# Shaping an antibody against a Colwelliaceae RraB domain protein

A largely helical surface that mixes hydrophobic side chains, amides and positive charges poses a chemical problem: a binder must cover the greasy parts while compensating any polar group it strips of water. Here that surface belongs to a regulator of ribonuclease activity B (RraB) domain-containing protein from Colwelliaceae, and the binder is an antibody Fv. Every structure and binding effect below is computed, not measured.

Target: MQNTSKTASTARDMAKFPTDSNGNMLWHMALEGDDLNRPREIQFSVIFSSQELALKFGEILLANNQKLSFCPYLENPEHPWEITAYPEMPASYDNIIGYQMLLENQARKFDGIYDGWYCPPQNL

Starting antibody: VH: EVQLVQSGAEVKKPGESLKISCKGSGYTFTDYWIGWVRQMPGKGLEWMGDIYPDNSNTYYSEKFKVQVTISADKSISTAYLQWSSLKASDTAMYYCARRNIESMDPFDYWGQGTLVTVSS VL: DIVMTQTPLSLSVTPGQPASISCRSSQSLEDFGFELFLHWYLQKPGQSPQLLIYEISNRFEGVPDRFSGSGSGTDFTLKISRVEAEDVGVYYCMQTLQLPLTFGQGTKVEIK

The predicted pose of the binder on its target:
Amino acid sequence: MQNTSKTASTARDMAKFPTDSNGNMLWHMALEGDDLNRPREIQFSVIFSSQELALKFGEILLANNQKLSFCPYLENPEHPWEITAYPEMPASYDNIIGYQMLLENQARKFDGIYDGWYCPPQNL
Amino acid sequence: EVQLVQSGAEVKKPGESLKISCKGSGYTFTDYWIGWVRQMPGKGLEWMGDIYPDNSNTYYSEKFKVQVTISADKSISTAYLQWSSLKASDTAMYYCARRNIESMDPFDYWGQGTLVTVSS
Amino acid sequence: DIVMTQTPLSLSVTPGQPASISCRSSQSLEDFGFELFLHWYLQKPGQSPQLLIYEISNRFEGVPDRFSGSGSGTDFTLKISRVEAEDVGVYYCMQTLQLPLTFGQGTKVEIK
């Protein structure tokens, strides 16, 4: 635990790691030694039925200085276009949920579907 | 065309009950929040609360939380604002307006307003 | 609650001249780097409010291009490049970042 002087605890803090899928993933990352307080790029995926709709959503992200990528999405034939947003922030439960809600609100204007998040581990 | 049509002006006495209506047309009524906004004579705009008609989920400003009831009947595309006991200080113009399903969007279309006058 | 403060509260403009209205929020309206939660309304005399500018700078459909919005964080501005007689009324800013939704106190624009 390089950003604290305290001995690491294996007890799960339910306020930081609720028992839903997001909380379980973050708890697993913490158990593997990830320092979740360190900012990192976190990947948030939204998928669209057409290139035009995906690009219109992407314009909102770019107008707000949000790094993104745009590519085909092969895993869903009905939504074959993917925008991935790359916010830099700590991997806290509140940040994951808050950013997801922000993206979902904007994506619905273009019939976009939130498709999850991922980030590489930040081990010490 | 999107329209919100409100019930007509009301002249009431203190202590009387009142229910005013807002009927939406030209869009899928259950896809949008309906908000109520008060404008006292010569004053600005005050948000009173919102309702999502699909499930009747309702949020109130603390100022109005115990003073009014917001409800909707999605079968007739209508939202309501209701007082159980009016006060003279309730004299105002009341607007309904719609907002997108996600609570972060602005009101895009407004009703014509319902003038409520409460005097003895 | 987020308090929205407009200046000036009243503005007299010669027709064809520009007008500028300031709106300041008691806390940042940015969320995760996004500036999406400040909007402008116009209430013409005897009419309902109408959406003018959404998400700081986007004109609502049918709004003339003489209207523009700008700003970030806590400081926002509505500009009218050339005021016309039909632009008279009261202008309100509003935030949608959090409940309760709150409006500025309004800026009355008149032709002198």

Numbering is sequential along each chain. Antibody residues are marked heavy or light, and unmarked residues are the target's.

At the start, light F32 lies against M89, N95, G98, Y99 and L102, and light F34 against L61, N64, Q66, Y99 and L102. In the same loop, CDR-L1, light E35 makes a backbone hydrogen bond to N64 and light L36 rests on Q106. Heavy E102 forms a salt bridge with R108, while heavy D105 and light E55 pair with K109. Each candidate is built on the incumbent, the best design so far.

1. The change is F to W at light position 34. Predicted effect on affinity: detrimental. Phenylalanine sits among L61, Y99 and L102, whereas the tryptophan variant cannot be placed reliably. The larger indole may not fit there. The starting design remains the incumbent.

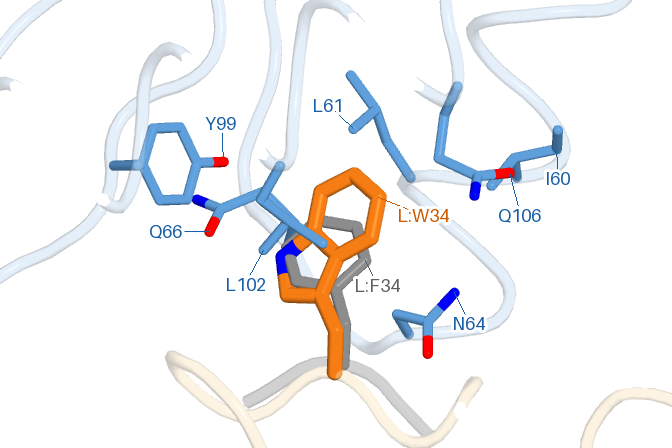
F to W at light position 34, with the old side chain gray, the new one orange, and target residues including L61, Y99 and L102 blue. These views use one predicted model apiece and draw its polar contacts as dashes; the text goes by what most predictions agree on, which may be fewer bonds.

2. The change is E to S at heavy position 102, in CDR-H3. Benchmarked against the incumbent, this candidate ranks higher for predicted binding. Glutamate's packing and salt bridge with R108 disappear, and serine settles against N105. Heavy I101 now meets R108, and heavy M104 meets N105. A smaller residue plausibly lets the loop lie closer, outweighing the lost charge pair. The serine is carried forward.

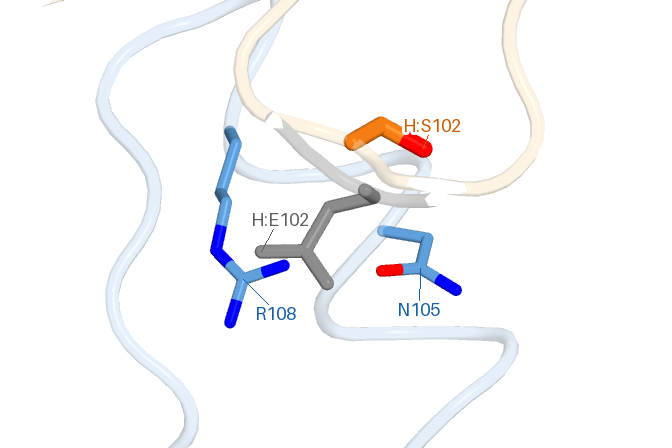
E to S at heavy position 102, beside target N105 and R108.

3. This candidate combines D to N at heavy position 105 with F to W at light position 34. Computed affinity turns out far lower. No dependable binding mode emerges. Asparagine lacks the charge that pairs with K109, which may compound the cost of the tryptophan. Neither change is kept.

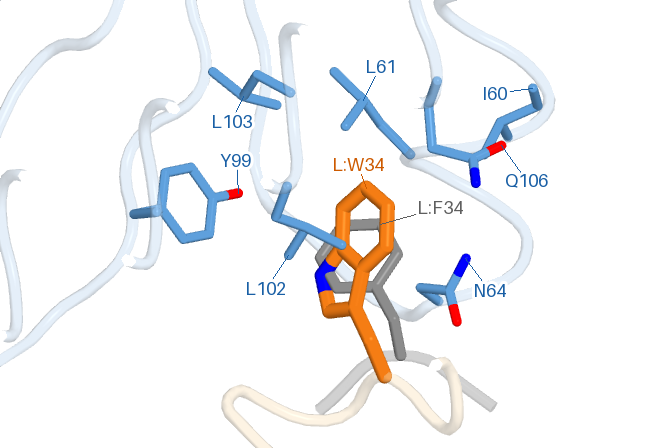
F to W at light position 34, among target L61, N64, Y99 and L102.

4. The changes are F to L at light position 32 and L to H at light position 36. Expected effect on affinity: strongly detrimental. The ring spanning M89 to L102 and the leucine on Q106 are replaced together, and the resulting geometry is uncertain. Either loss could be responsible, and the incumbent stays.

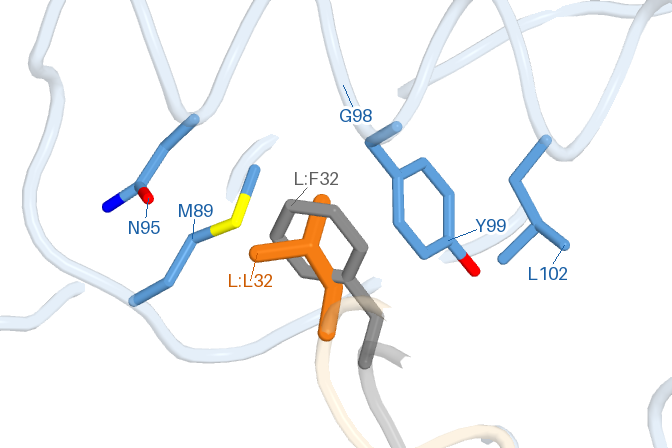
F to L at light position 32, near target M89, G98 and Y99.

5. This candidate carries S to D at heavy position 103, M to F at heavy position 104, E to T at light position 30 and D to L at light position 31. It ranks above the incumbent for modelled binding. Where serine only grazes N105, heavy D103 packs against it and makes a backbone hydrogen bond. Heavy F104 keeps methionine's contact with N105 and reaches L102, while heavy S102 gains a hydrogen bond to Q106. Before and after, light position 30 has no lasting contact and light position 31 just brushes L102. A closer CDR-H3 fit seems the likeliest explanation, though no change is tested alone. All four are carried forward.

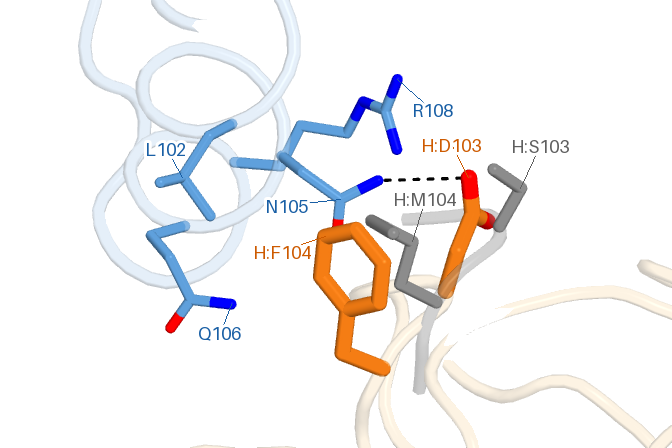
M to F at heavy position 104 and S to D at heavy position 103, with target L102, N105, Q106 and R108.

6. The change is L to Q at light position 36. Predicted affinity turns out lower. Leucine leans on Q106, but glutamine only skims A63 and N64, and the hydrogen bond from heavy S102 to Q106 is lost. The leucine may hold Q106 in place for that bond, so it is retained.

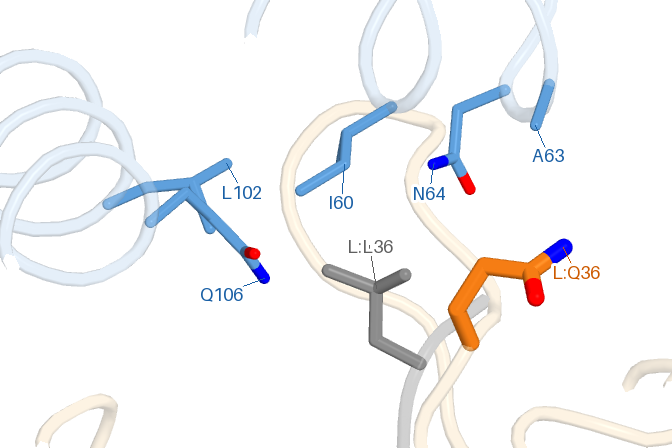
L to Q at light position 36, with target A63, N64 and Q106.

7. The change is F to M at light position 32. Computed effect on affinity: strongly detrimental. The variant has no trustworthy pose to compare with phenylalanine's broad contact. Methionine is also hydrophobic, which suggests that shape matters: a flat, rigid ring can lie over a helix where G98 leaves room. The incumbent stands.

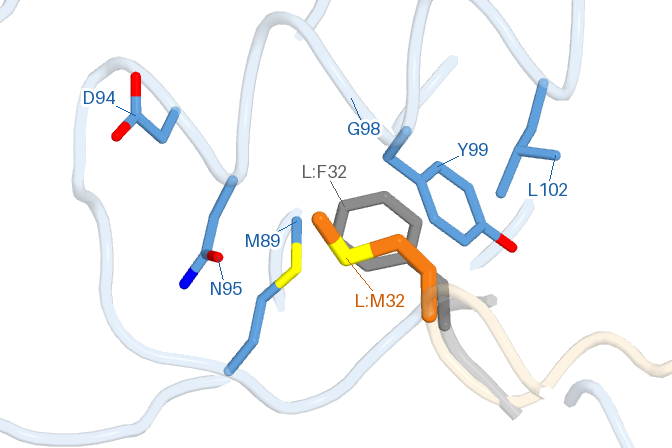
F to M at light position 32, with target M89, N95, G98 and Y99.

8. The change is D to E at heavy position 105. Against the incumbent, the candidate ranks far lower for predicted binding. Glutamate trades the K109 salt bridge for a hydrogen bond to N105. Heavy S102 loses its bond to Q106, and heavy D103 loses its hold on N105. Since charge is conserved, the extra methylene probably unsettles the loop's alignment. Aspartate stays.

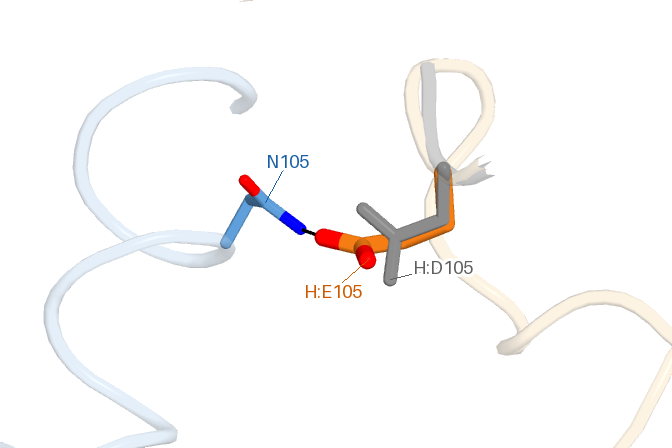
D to E at heavy position 105, near target N105, with the old binder laid onto the new pose.

9. This candidate pairs D to N at heavy position 105 with F to G at light position 32. Modelled affinity turns out far lower. The charge facing K109 and the ring covering G98 and Y99 are both removed, and the complex cannot be modelled with confidence. The two costs cannot be separated, and both changes are dropped.

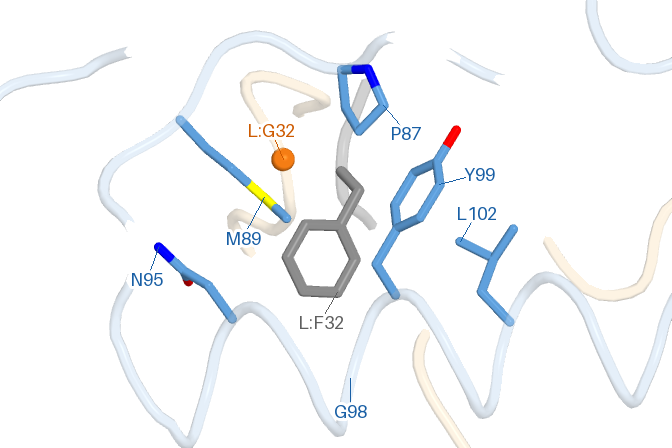
F to G at light position 32, with target M89, G98, Y99 and L102.

10. The changes are D to G at heavy position 105 and E to D at light position 35. Predicted effect on affinity: strongly detrimental. Light D35 preserves the backbone hydrogen bond to N64. Glycine, however, gives up K109, and the hydrogen bonds from heavy S102 and heavy D103 vanish. This points to the heavy change without isolating it. The incumbent is unchanged.

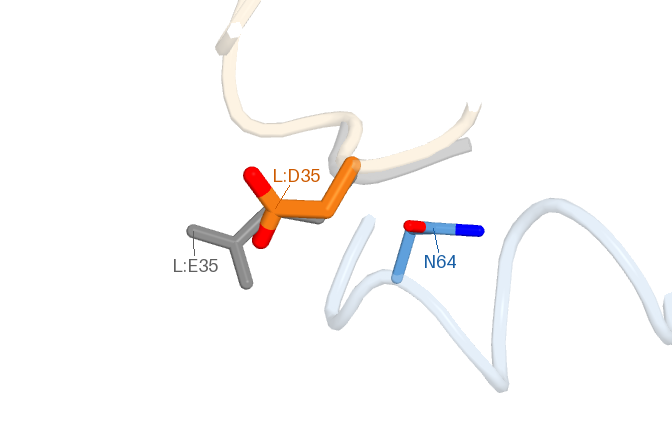
E to D at light position 35, beside target N64.

11. This candidate carries D to E at heavy position 103, F to Y at heavy position 104, L to K at light position 31 and F to L at light position 37. It ranks below the incumbent for computed binding. Both heavy residues shift from N105 to M101, with the tyrosine still touching L102, and heavy D105 loses K109. Light position 31 still grazes L102, while light position 37 loses its faint contact there. The bulkier heavy residues may displace CDR-H3, but individual effects are unresolved. None is kept.

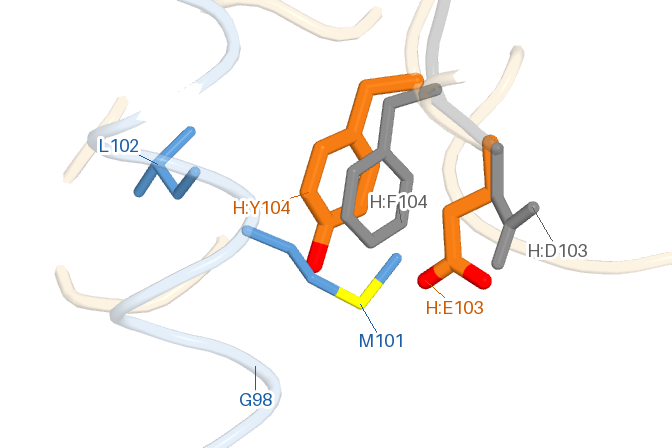
F to Y at heavy position 104 and D to E at heavy position 103, near target M101 and L102, with the old binder laid onto the new pose.

12. The changes are F to L at light position 32 and G to P at light position 33. Expected affinity turns out far lower. The new contacts are too uncertain to read. Leucine lacks the flat face that covers G98 and Y99, and proline may distort the loop where glycine passes close to N64. The incumbent holds.

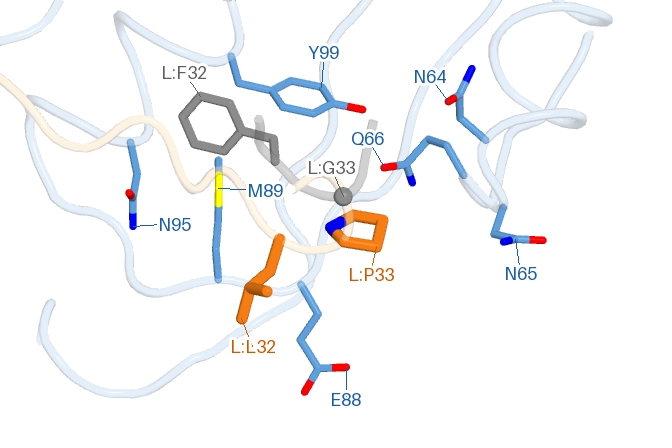
F to L at light position 32 and G to P at light position 33, with target N64, Q66, M89 and Y99.

13. The change is F to L at light position 34. Modelled effect on affinity: strongly detrimental. Without the ring among L61, Y99 and L102, no reliable arrangement is found. As tryptophan also ranks lower, this spot appears to favor an aromatic group of phenylalanine's size. The phenylalanine remains.

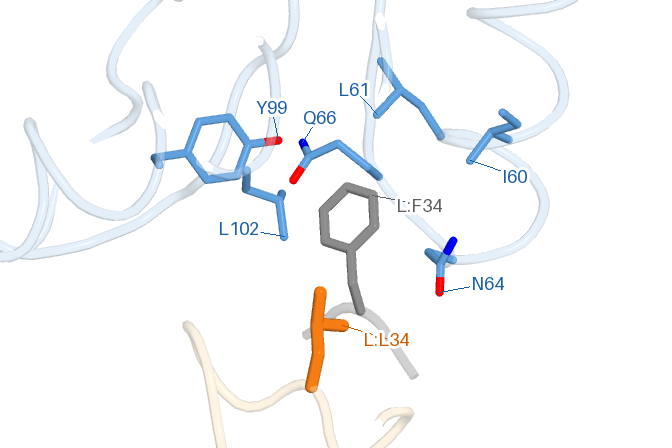
F to L at light position 34, among target L61, Q66, Y99 and L102.

14. This candidate joins F to I at heavy position 104 with F to N at light position 32. Compared with the incumbent, it ranks far lower for predicted binding. Both original rings contact L102, and the variant's placement is unresolved. A small polar amide probably suits the M89 and Y99 patch poorly, though the isoleucine may also contribute. Both changes are discarded.

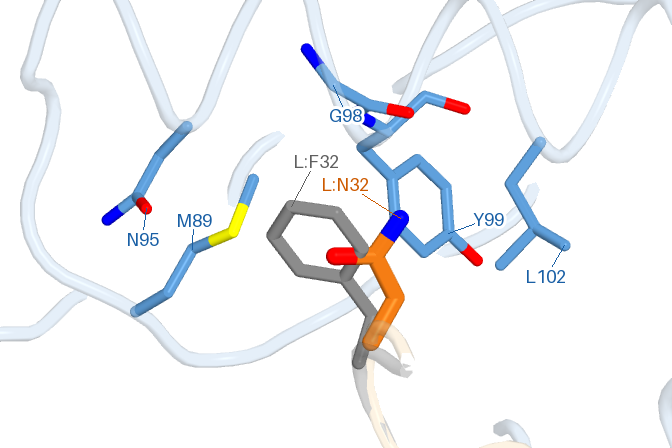
F to N at light position 32, near target M89, Y99 and L102, with the variant laid onto the earlier design's pose.

15. The changes are N to D at heavy position 100 and I to T at light position 56, in CDR-L2. Computed affinity turns out higher. Before and after, heavy position 100 only brushes K109 and light position 56 makes no stable contact. Light F32 gains a backbone hydrogen bond to Q66, while it and heavy F104 stop packing against L102. Added negative charge near K109 could help, but the contacts do not clearly explain the gain. Both changes are kept.

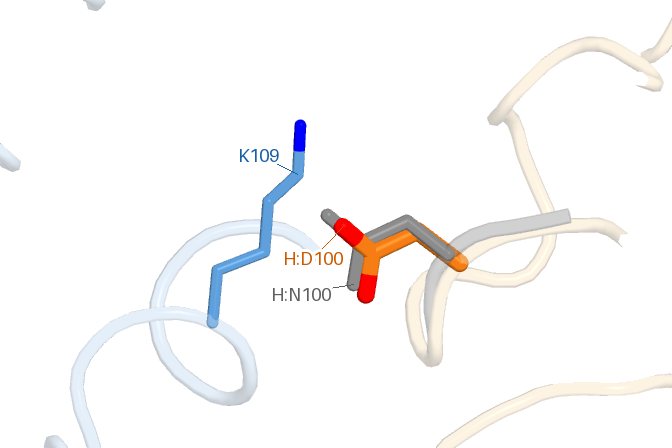
N to D at heavy position 100, beside target K109.

Candidate 15 is the best design overall, combining its own changes with those of candidates 2 and 5. It ranks far above the start for predicted binding, and its interface is modelled with confidence.

Final antibody: VH: EVQLVQSGAEVKKPGESLKISCKGSGYTFTDYWIGWVRQMPGKGLEWMGDIYPDNSNTYYSEKFKVQVTISADKSISTAYLQWSSLKASDTAMYYCARRDISDFDPFDYWGQGTLVTVSS VL: DIVMTQTPLSLSVTPGQPASISCRSSQSLTLFGFELFLHWYLQKPGQSPQLLIYETSNRFEGVPDRFSGSGSGTDFTLKISRVEAEDVGVYYCMQTLQLPLTFGQGTKVEIK

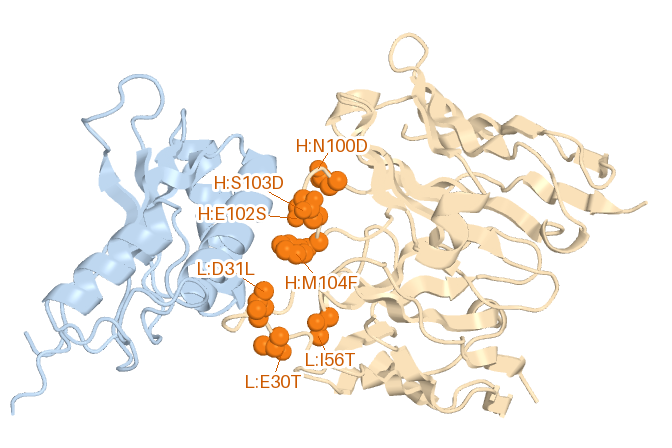
The final complex, with the target pale blue, the antibody pale orange and side chains that differ from the start as orange spheres.

Against this target, the predictions favor phenylalanine at light positions 32 and 34, one ring over M89, G98 and Y99 and the other among L61, Y99 and L102. Around them, light L36 supports Q106, light position 35 makes a backbone hydrogen bond to N64, and light L31 meets L102 in the final model.

On the heavy chain, they favor a loop fitted closely to the polar stretch from N105 to K109. Heavy I101 lies along R108 and K109, the small heavy S102 bonds to Q106, and heavy F104 covers N105. Short acidic side chains meet the charges: heavy D103 engages N105 and pairs with R108, and heavy D105 pairs with K109.

The predictions argue against replacing either of those light chain rings, even with another hydrophobic residue, against glutamine at light position 36, and against lengthening or, probably, neutralizing heavy D105. They also prefer serine to a salt-bridging glutamate at heavy position 102, suggesting that a charge pair pays here only when the surrounding loop can also fit.